Designing a nanobody against 1857_t:CDS:1

The target is 1857_t:CDS:1 from Diversisporales, possibly a single domain of it.

Target sequence: MYFRYINEEHPGITIEQITGKATELEVESCENISSVKRKFQDKEGIEPENQRLIFKDKPLDDKKMLSEYNIKNGDTLHLVVRLRGGSN

Starting nanobody, numbered sequentially along the chain: DVQLQESGGGLVQAGGSLRLSCAASGSISSFFMMGWWRQAPGKEREFVARIDDDGDTELADSVKGRFTISIDSAENTLALQMNRLKPEDTAVYYCFAVDDGLYWGQGTQVTVSS

Computed backbone of the complex, before any changes:
Amino acid sequence: MYFRYINEEHPGITIEQITGKATELEVESCENISSVKRKFQDKEGIEPENQRLIFKDKPLDDKKMLSEYNIKNGDTLHLVVRLRGGSN
Amino acid sequence: DVQLQESGGGLVQAGGSLRLSCAASGSISSFFMMGWWRQAPGKEREFVARIDDDGDTELADSVKGRFTISIDSAENTLALQMNRLKPEDTAVYYCFAVDDGLYWGQGTQVTVSS
């Protein structure tokens, strides 16, 4: 009936890895970069210490909020992931 | 600031080989990661290969078995050895490097004629 329930708007961003793989995350503008990395970890199993988040070719500081970088709903961030081998 | 300069591109017959090099302005061992992207006319950029600071590598499926990525510590360069080239490998090849940010080279043209 209703399209996605009107009260379930999910502001989101796309995380595009250097390999071209894209992952959508639900985020809030007041959310800091470390929280985004943990959400990515929850979805993809990569520890935040192995993540480098980049927006418009600039590195993102873990302690800053998305809004401080003017990152908006629907924006794409680039993620560079260190290859650590093996999964546990 | 990091400056990257590609070289080694050119025209080559299908089945041939080329070796691309990427010179960096700083010590190449200090990067978190380096690698190569390529972009053919009218297409989006495509990942080719990467190498991490601990030496681990990843290559795109389309080039596995044909391309090799390596670091030449003596020359302070990143290299891409391209063997058994195909016309679909025709593209501008870009070196990239990551430390606290993402840096791009200017690109070098590789053209593979049939």

All structures and binding outcomes here were computed, and none was checked by experiment.

The first variant combined F96M and D100W, and predicted binding was weaker than for the starting design. In the binder's CDR3, Phe96 had rested against target Ile18 and Asp100 against target Pro59. The variant could not be placed reliably on the target, so its contacts were unknown. Losing an aromatic ring or adding bulk beside the proline could each have hurt. The starting design remained the running best.

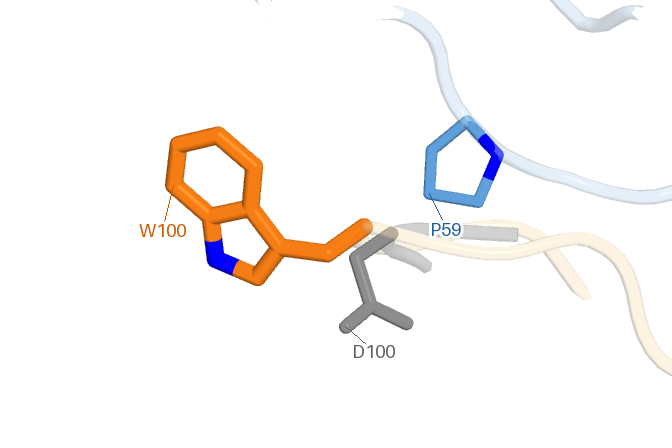
D100W near target Pro59, with the old side chain gray, the new one orange and target residues blue, as in all the close-ups. In every panel, a dashed line is a polar contact in that particular model; the text counts only contacts that most of the models share.

With I28V and D56N, predicted affinity was essentially unchanged, and neither edit was kept. Binder position 28, in CDR1, made no lasting contact as either isoleucine or valine. In CDR2, Asn56 lay against target Leu83 just as Asp56 had, suggesting that this contact did not need a negative charge.

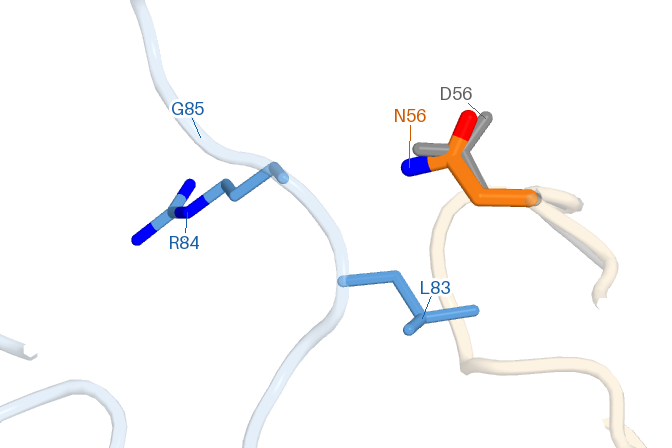
D56N beside target Leu83, Arg84 and Gly85.

The CDR2 edits D52V, D53Q and D56I were together predicted to weaken binding and were dropped. Binder Asp52 had touched target Arg82, Asp53 had formed a salt bridge with it, and Asp56 had met target Leu83. No dependable model of the complex emerged. Removing so much negative charge near an arginine may have been costly, but so may the introduction of side chains that branch close to the backbone.

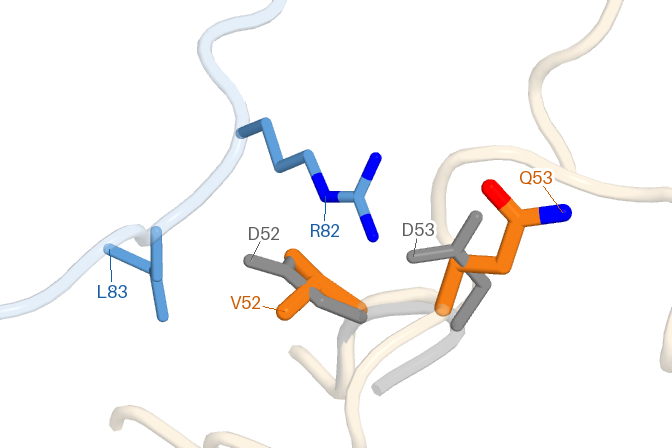
D52V and D53Q near target Arg82 and Leu83, with the variant laid onto the earlier design's pose.

T57N alone left predicted binding about the same and was not adopted. The binder's threonine only grazed target Leu83, and the asparagine did likewise. Exchanging small polar residues at the rim of an interface often changes little.

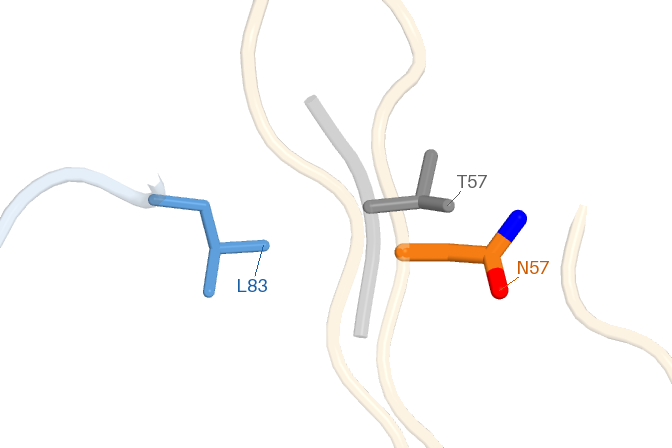
T57N near target Leu83.

Pairing D53G with D56N made no real difference to predicted affinity, so the running best stood. Glycine gave up the salt bridge from binder position 53 to target Arg82, while Asn56 touched target Gly85 as well as Leu83. The bridge thus seemed dispensable, perhaps because binder Asp54 also paired with that arginine.

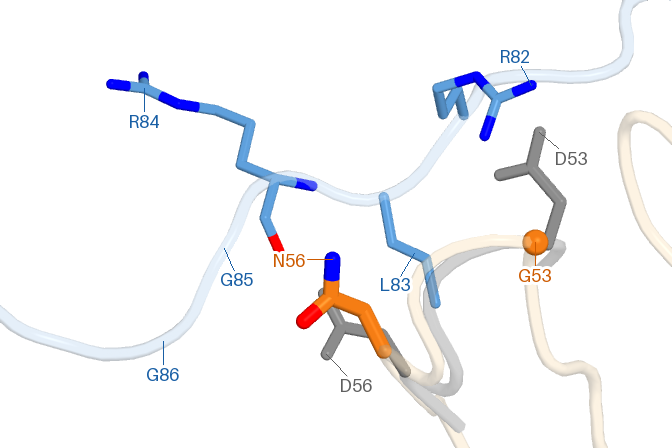
D56N and D53G along target residues Arg82 to Gly86.

The variant carrying F32R, T57G and G101R was expected to be a weaker binder and was discarded. Binder Phe32, in CDR1, had nestled among target Arg52, Val80, Val81 and Arg82. Binder Thr57 had brushed target Leu83, and Gly101 had brushed target Ile54, Asp57 and Pro59. The new binding arrangement was unresolved. A positive charge between target arginines was a plausible liability, although the edits could not be separated.

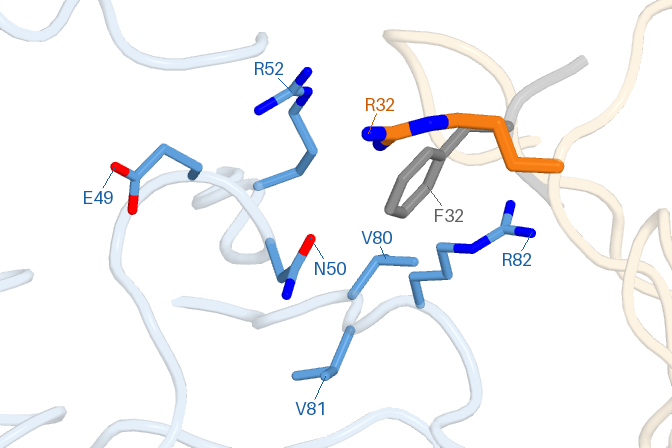
F32R among target residues including Arg52, Val80, Val81 and Arg82.

After F32W, predicted affinity held roughly steady, and the binder's phenylalanine was retained. Tryptophan still lay against target Arg52, Val80 and Arg82, but no longer Val81. Aromatic rings suit both valine side chains and the flat ends of arginines, and the larger ring apparently offered no advantage.

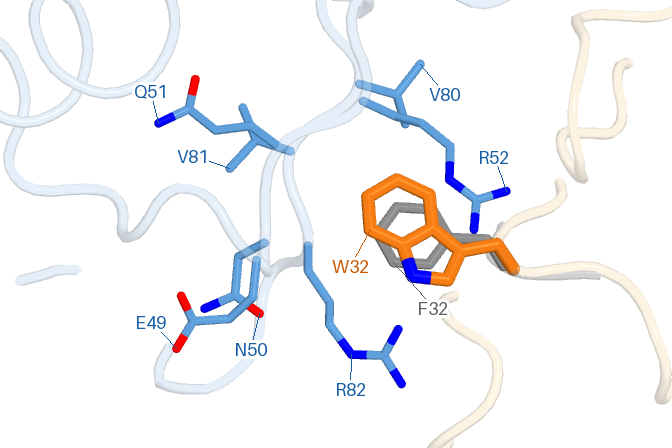
F32W among target residues including Arg52, Val80, Val81 and Arg82.

D99E raised predicted affinity, and this variant became the running best. In CDR3, Asp99 had scarcely reached target Arg52, whereas Glu99 hydrogen-bonded to it through the binder's backbone. Elsewhere, binder Asp56 gained contact and a salt bridge with target Arg84, and Phe32 lost touch with target Val81. The longer side chain may therefore have helped by shifting how the binder sat, rather than by forming a charge pair itself.

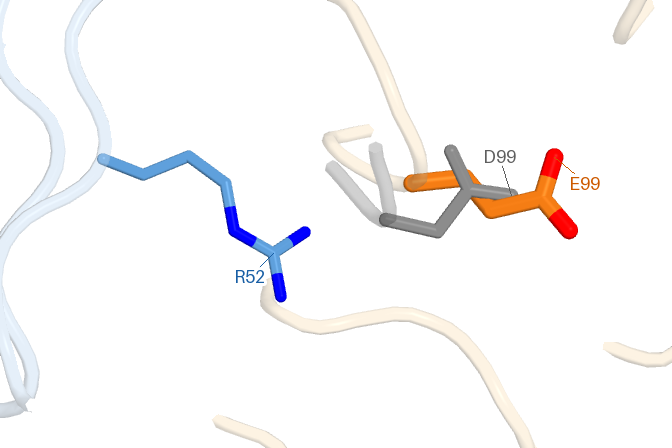
D99E beside target Arg52.

Predicted binding was weaker when D100W and L102I were added, and both were rejected. Binder Asp100 had lightly touched target Arg52 and Pro59. Binder Leu102 had lain against target Ile54 and Asp57, with a hydrogen bond from its backbone to that of Asp57. The variant had no trustworthy placement. Tryptophan at 100 had now appeared in two setbacks, though isoleucine's different branching might also have disturbed the backbone pairing.

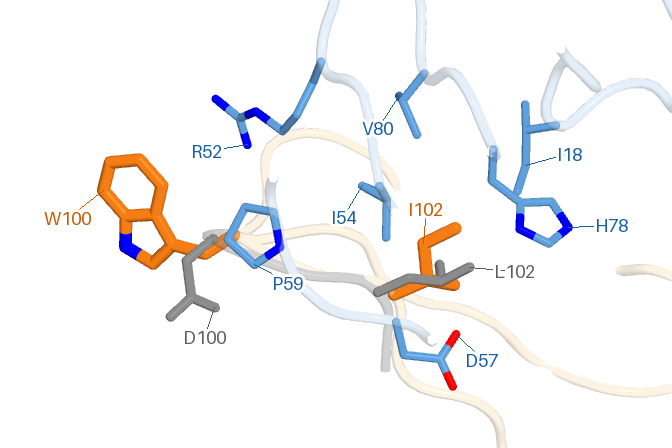
L102I and D100W near target residues including Ile54, Asp57 and Pro59.

With the single edit M33Y, predicted affinity fell sharply, so it was not kept. Methionine at this CDR1 position had pressed against target Val80, and with tyrosine the complex could not be modelled with confidence. A flexible, unbranched chain probably fitted a space too tight for a rigid ring.

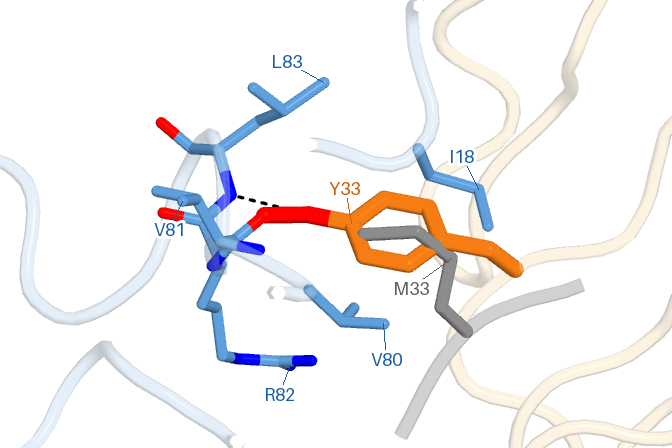
M33Y near target Ile18 and Val80 to Leu83.

D52Q with T57N was predicted to strengthen binding, and both entered the running best. Binder Asp52 had by then only skimmed target Arg82 and Leu83. The longer Gln52 settled against both and hydrogen-bonded to the backbone of Leu83, while framework Trp37 gained contact with target Gly20. Binder position 57 stayed marginal. Since T57N alone had been neutral in the starting design, glutamine was the likelier source of the gain.

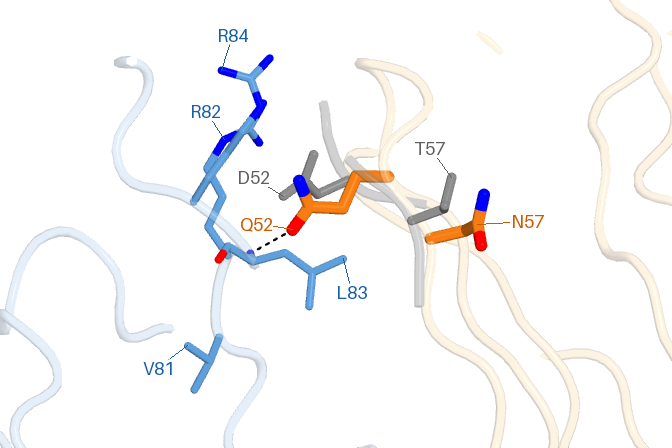
D52Q and T57N beside target Val81 to Arg84.

A variant with D54Q, D56S and G101A had much lower predicted affinity and was set aside. Binder Asp54 had formed a salt bridge with target Arg82, while Asp56 and Gly101 had made only glancing contacts. No reliable complex was obtained. With position 52 already neutral, removing more acids may have left the target's arginines poorly matched. Alternatively, CDR3 may have needed glycine's flexibility.

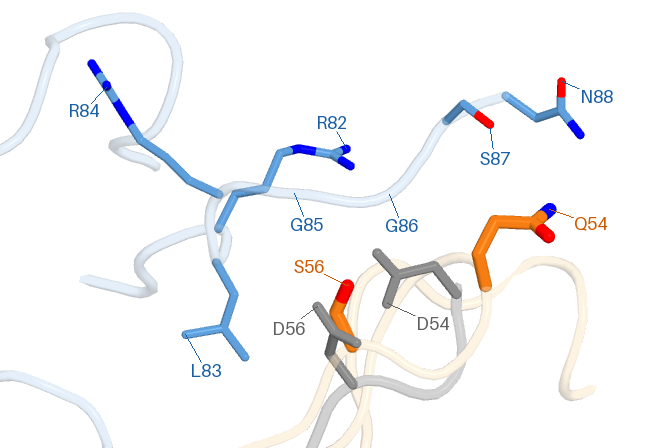
D56S and D54Q along target Arg82 to Asn88.

Next came M33Q, D53F and F96W, for which predicted binding was stronger, and all were carried forward. Binder Gln33 kept methionine's contact with target Val80 and added a hydrogen bond to the backbone of Val81. Trp96 stayed against target Ile18, while Phe53 lost the Arg82 salt bridge and found no steady partner. Binder Phe32 regained target Val81, Asp56 reached target Gly85, and Trp37 lost target Gly20. A slender side chain with a polar tip seemed well suited to position 33, but no edit was tested alone.

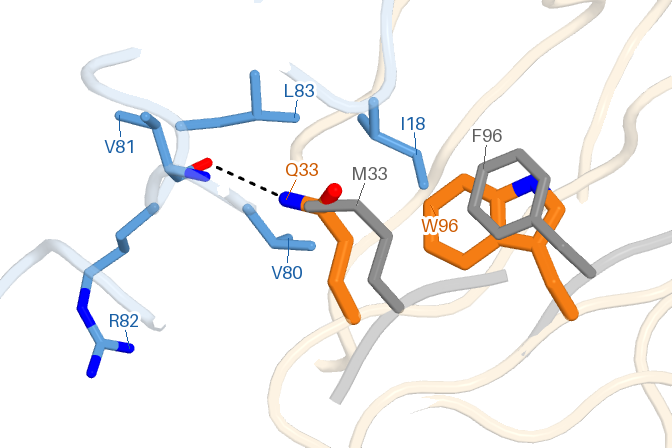
M33Q and F96W near target Ile18 and Val80 to Leu83.

The combination of E58S, D100F and L102K was expected to be a far weaker binder and went no further. Binder Glu58 had been at the fringe of target Thr19 and Leu83, Asp100 against target Pro59, and Leu102 against target Ile54, with its backbone bonded to Asp57. The variant's position on the target was uncertain. It again put an aromatic ring at 100, and it replaced a hydrophobic contact with a charged residue, either of which could have contributed.

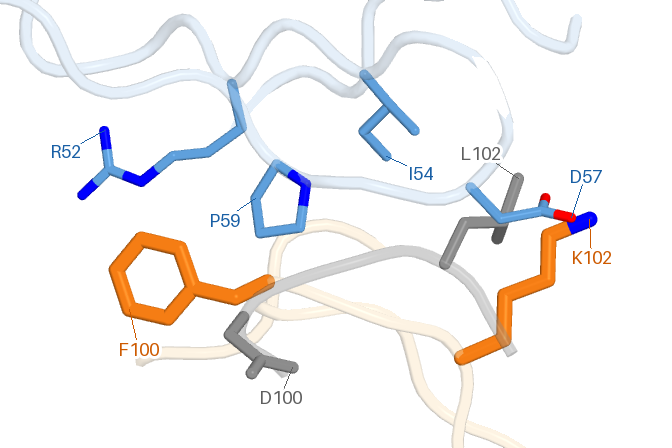
L102K and D100F near target Arg52, Ile54, Asp57 and Pro59.

E58R by itself lowered predicted affinity greatly, so the glutamate stayed. Arginine made fuller contact with target Leu83 than glutamate had. However, binder Arg50 lost both its contact with target Ile18 and its hydrogen bond to the Val81 backbone, and Asp56 lost target Gly85. The reversed charge may have repelled Arg50, showing how a local gain can cost more important contacts elsewhere.

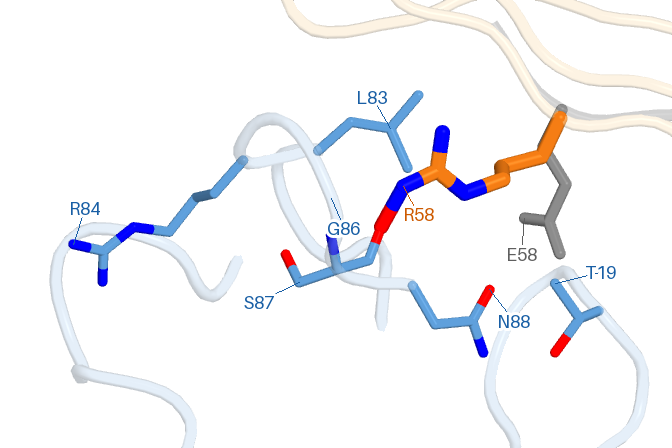
E58R near target residues including Thr19, Leu83 and Arg84.

Predicted binding was far weaker with Q52W and G101V, and neither was retained. Binder Gln52 had lain along target Arg82 and Leu83, bonded to the latter's backbone, while Gly101 had sat close to target Ile54, Asp57 and Pro59. No credible arrangement was found. Tryptophan may have been too bulky to reproduce that bond, and valine may have crowded or stiffened CDR3.

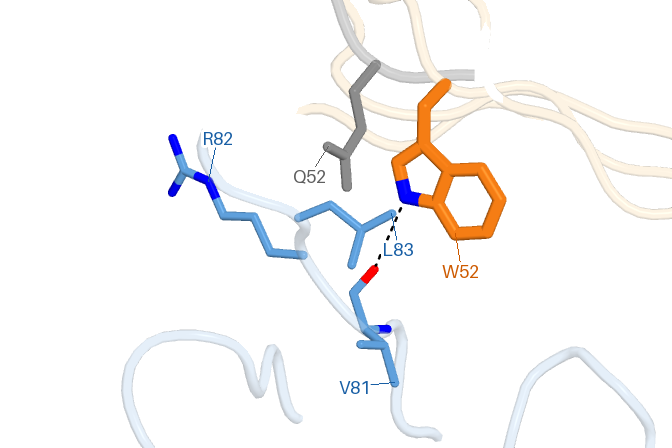
Q52W beside target Val81, Arg82 and Leu83.

With D56L, predicted affinity rose, giving a new running best. Binder Asp56 had touched target Leu83, Gly85 and Gly86 and hydrogen-bonded to the Gly86 backbone. Leucine gave up Gly86 and lay along Leu83, Arg84 and Gly85. Covering the target's leucine and the nonpolar stem of its arginine was presumably worth more than the lost bond, which fitted the earlier indifference to asparagine here.

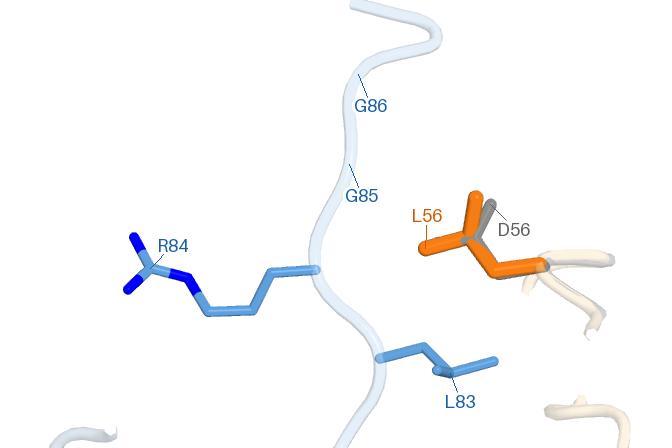
D56L along target Leu83 to Gly86.

F32V was predicted to weaken binding and was not kept. Binder Phe32 had spanned target Arg52, Val80, Val81 and Arg82, whereas valine only just reached Arg52. Binder Val98 also lost contact with target Ile54. Given that tryptophan had been tolerated, this site appeared to need a broad side chain, and hydrophobicity alone was insufficient.

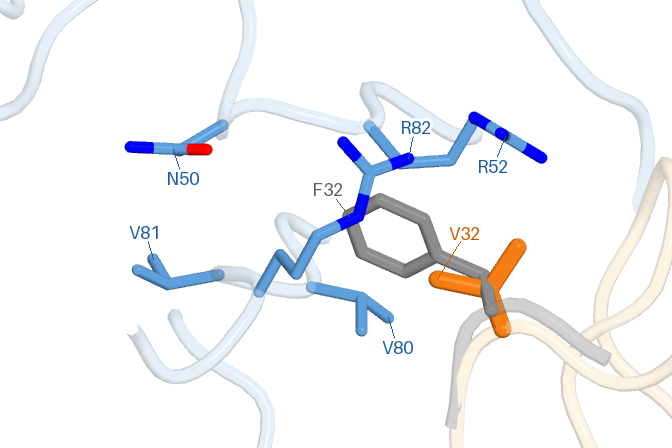
F32V among target Asn50, Arg52 and Val80 to Arg82.

The best design overall carried M33Q, D52Q, D53F, D56L, T57N, F96W and D99E. Its predicted binding was far stronger than that of the start, and its interface was modelled with confidence.

Final sequence: DVQLQESGGGLVQAGGSLRLSCAASGSISSFFQMGWWRQAPGKEREFVARIQFDGLNELADSVKGRFTISIDSAENTLALQMNRLKPEDTAVYYCWAVEDGLYWGQGTQVTVSS

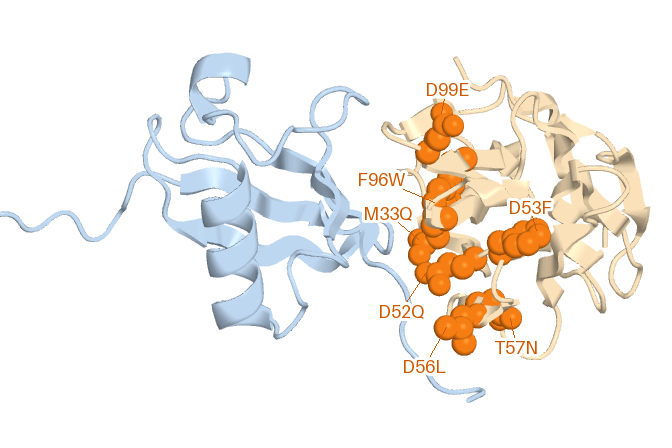
The whole final complex, with the target pale blue, the binder pale orange and side chains that differ from the start as orange spheres.

The predictions favored a binder that followed the target from Val80 to Gly85, combining packing with hydrogen bonds to the target's backbone. That meant an aromatic ring at binder position 32, glutamines at 33 and 52 reaching the backbones of Val81 and Leu83, Arg50 also bonding to Val81, and leucine at 56. Binder Trp37, Phe47 and Trp96 gathered around target Ile18, while Val98 and Leu102 covered target Ile54. Glutamate was preferred to aspartate at 99, beside target Arg52. Positions 28, 53 and 57 looked permissive.

The clearest things to avoid, according to the predictions, were valine at binder position 32, tyrosine at 33 and arginine at 58. Aromatic rings at 100, any replacement of Gly101 or Leu102, and the loss of Asp54 were also suspect, but they appeared only alongside other edits, so their individual costs remained uncertain.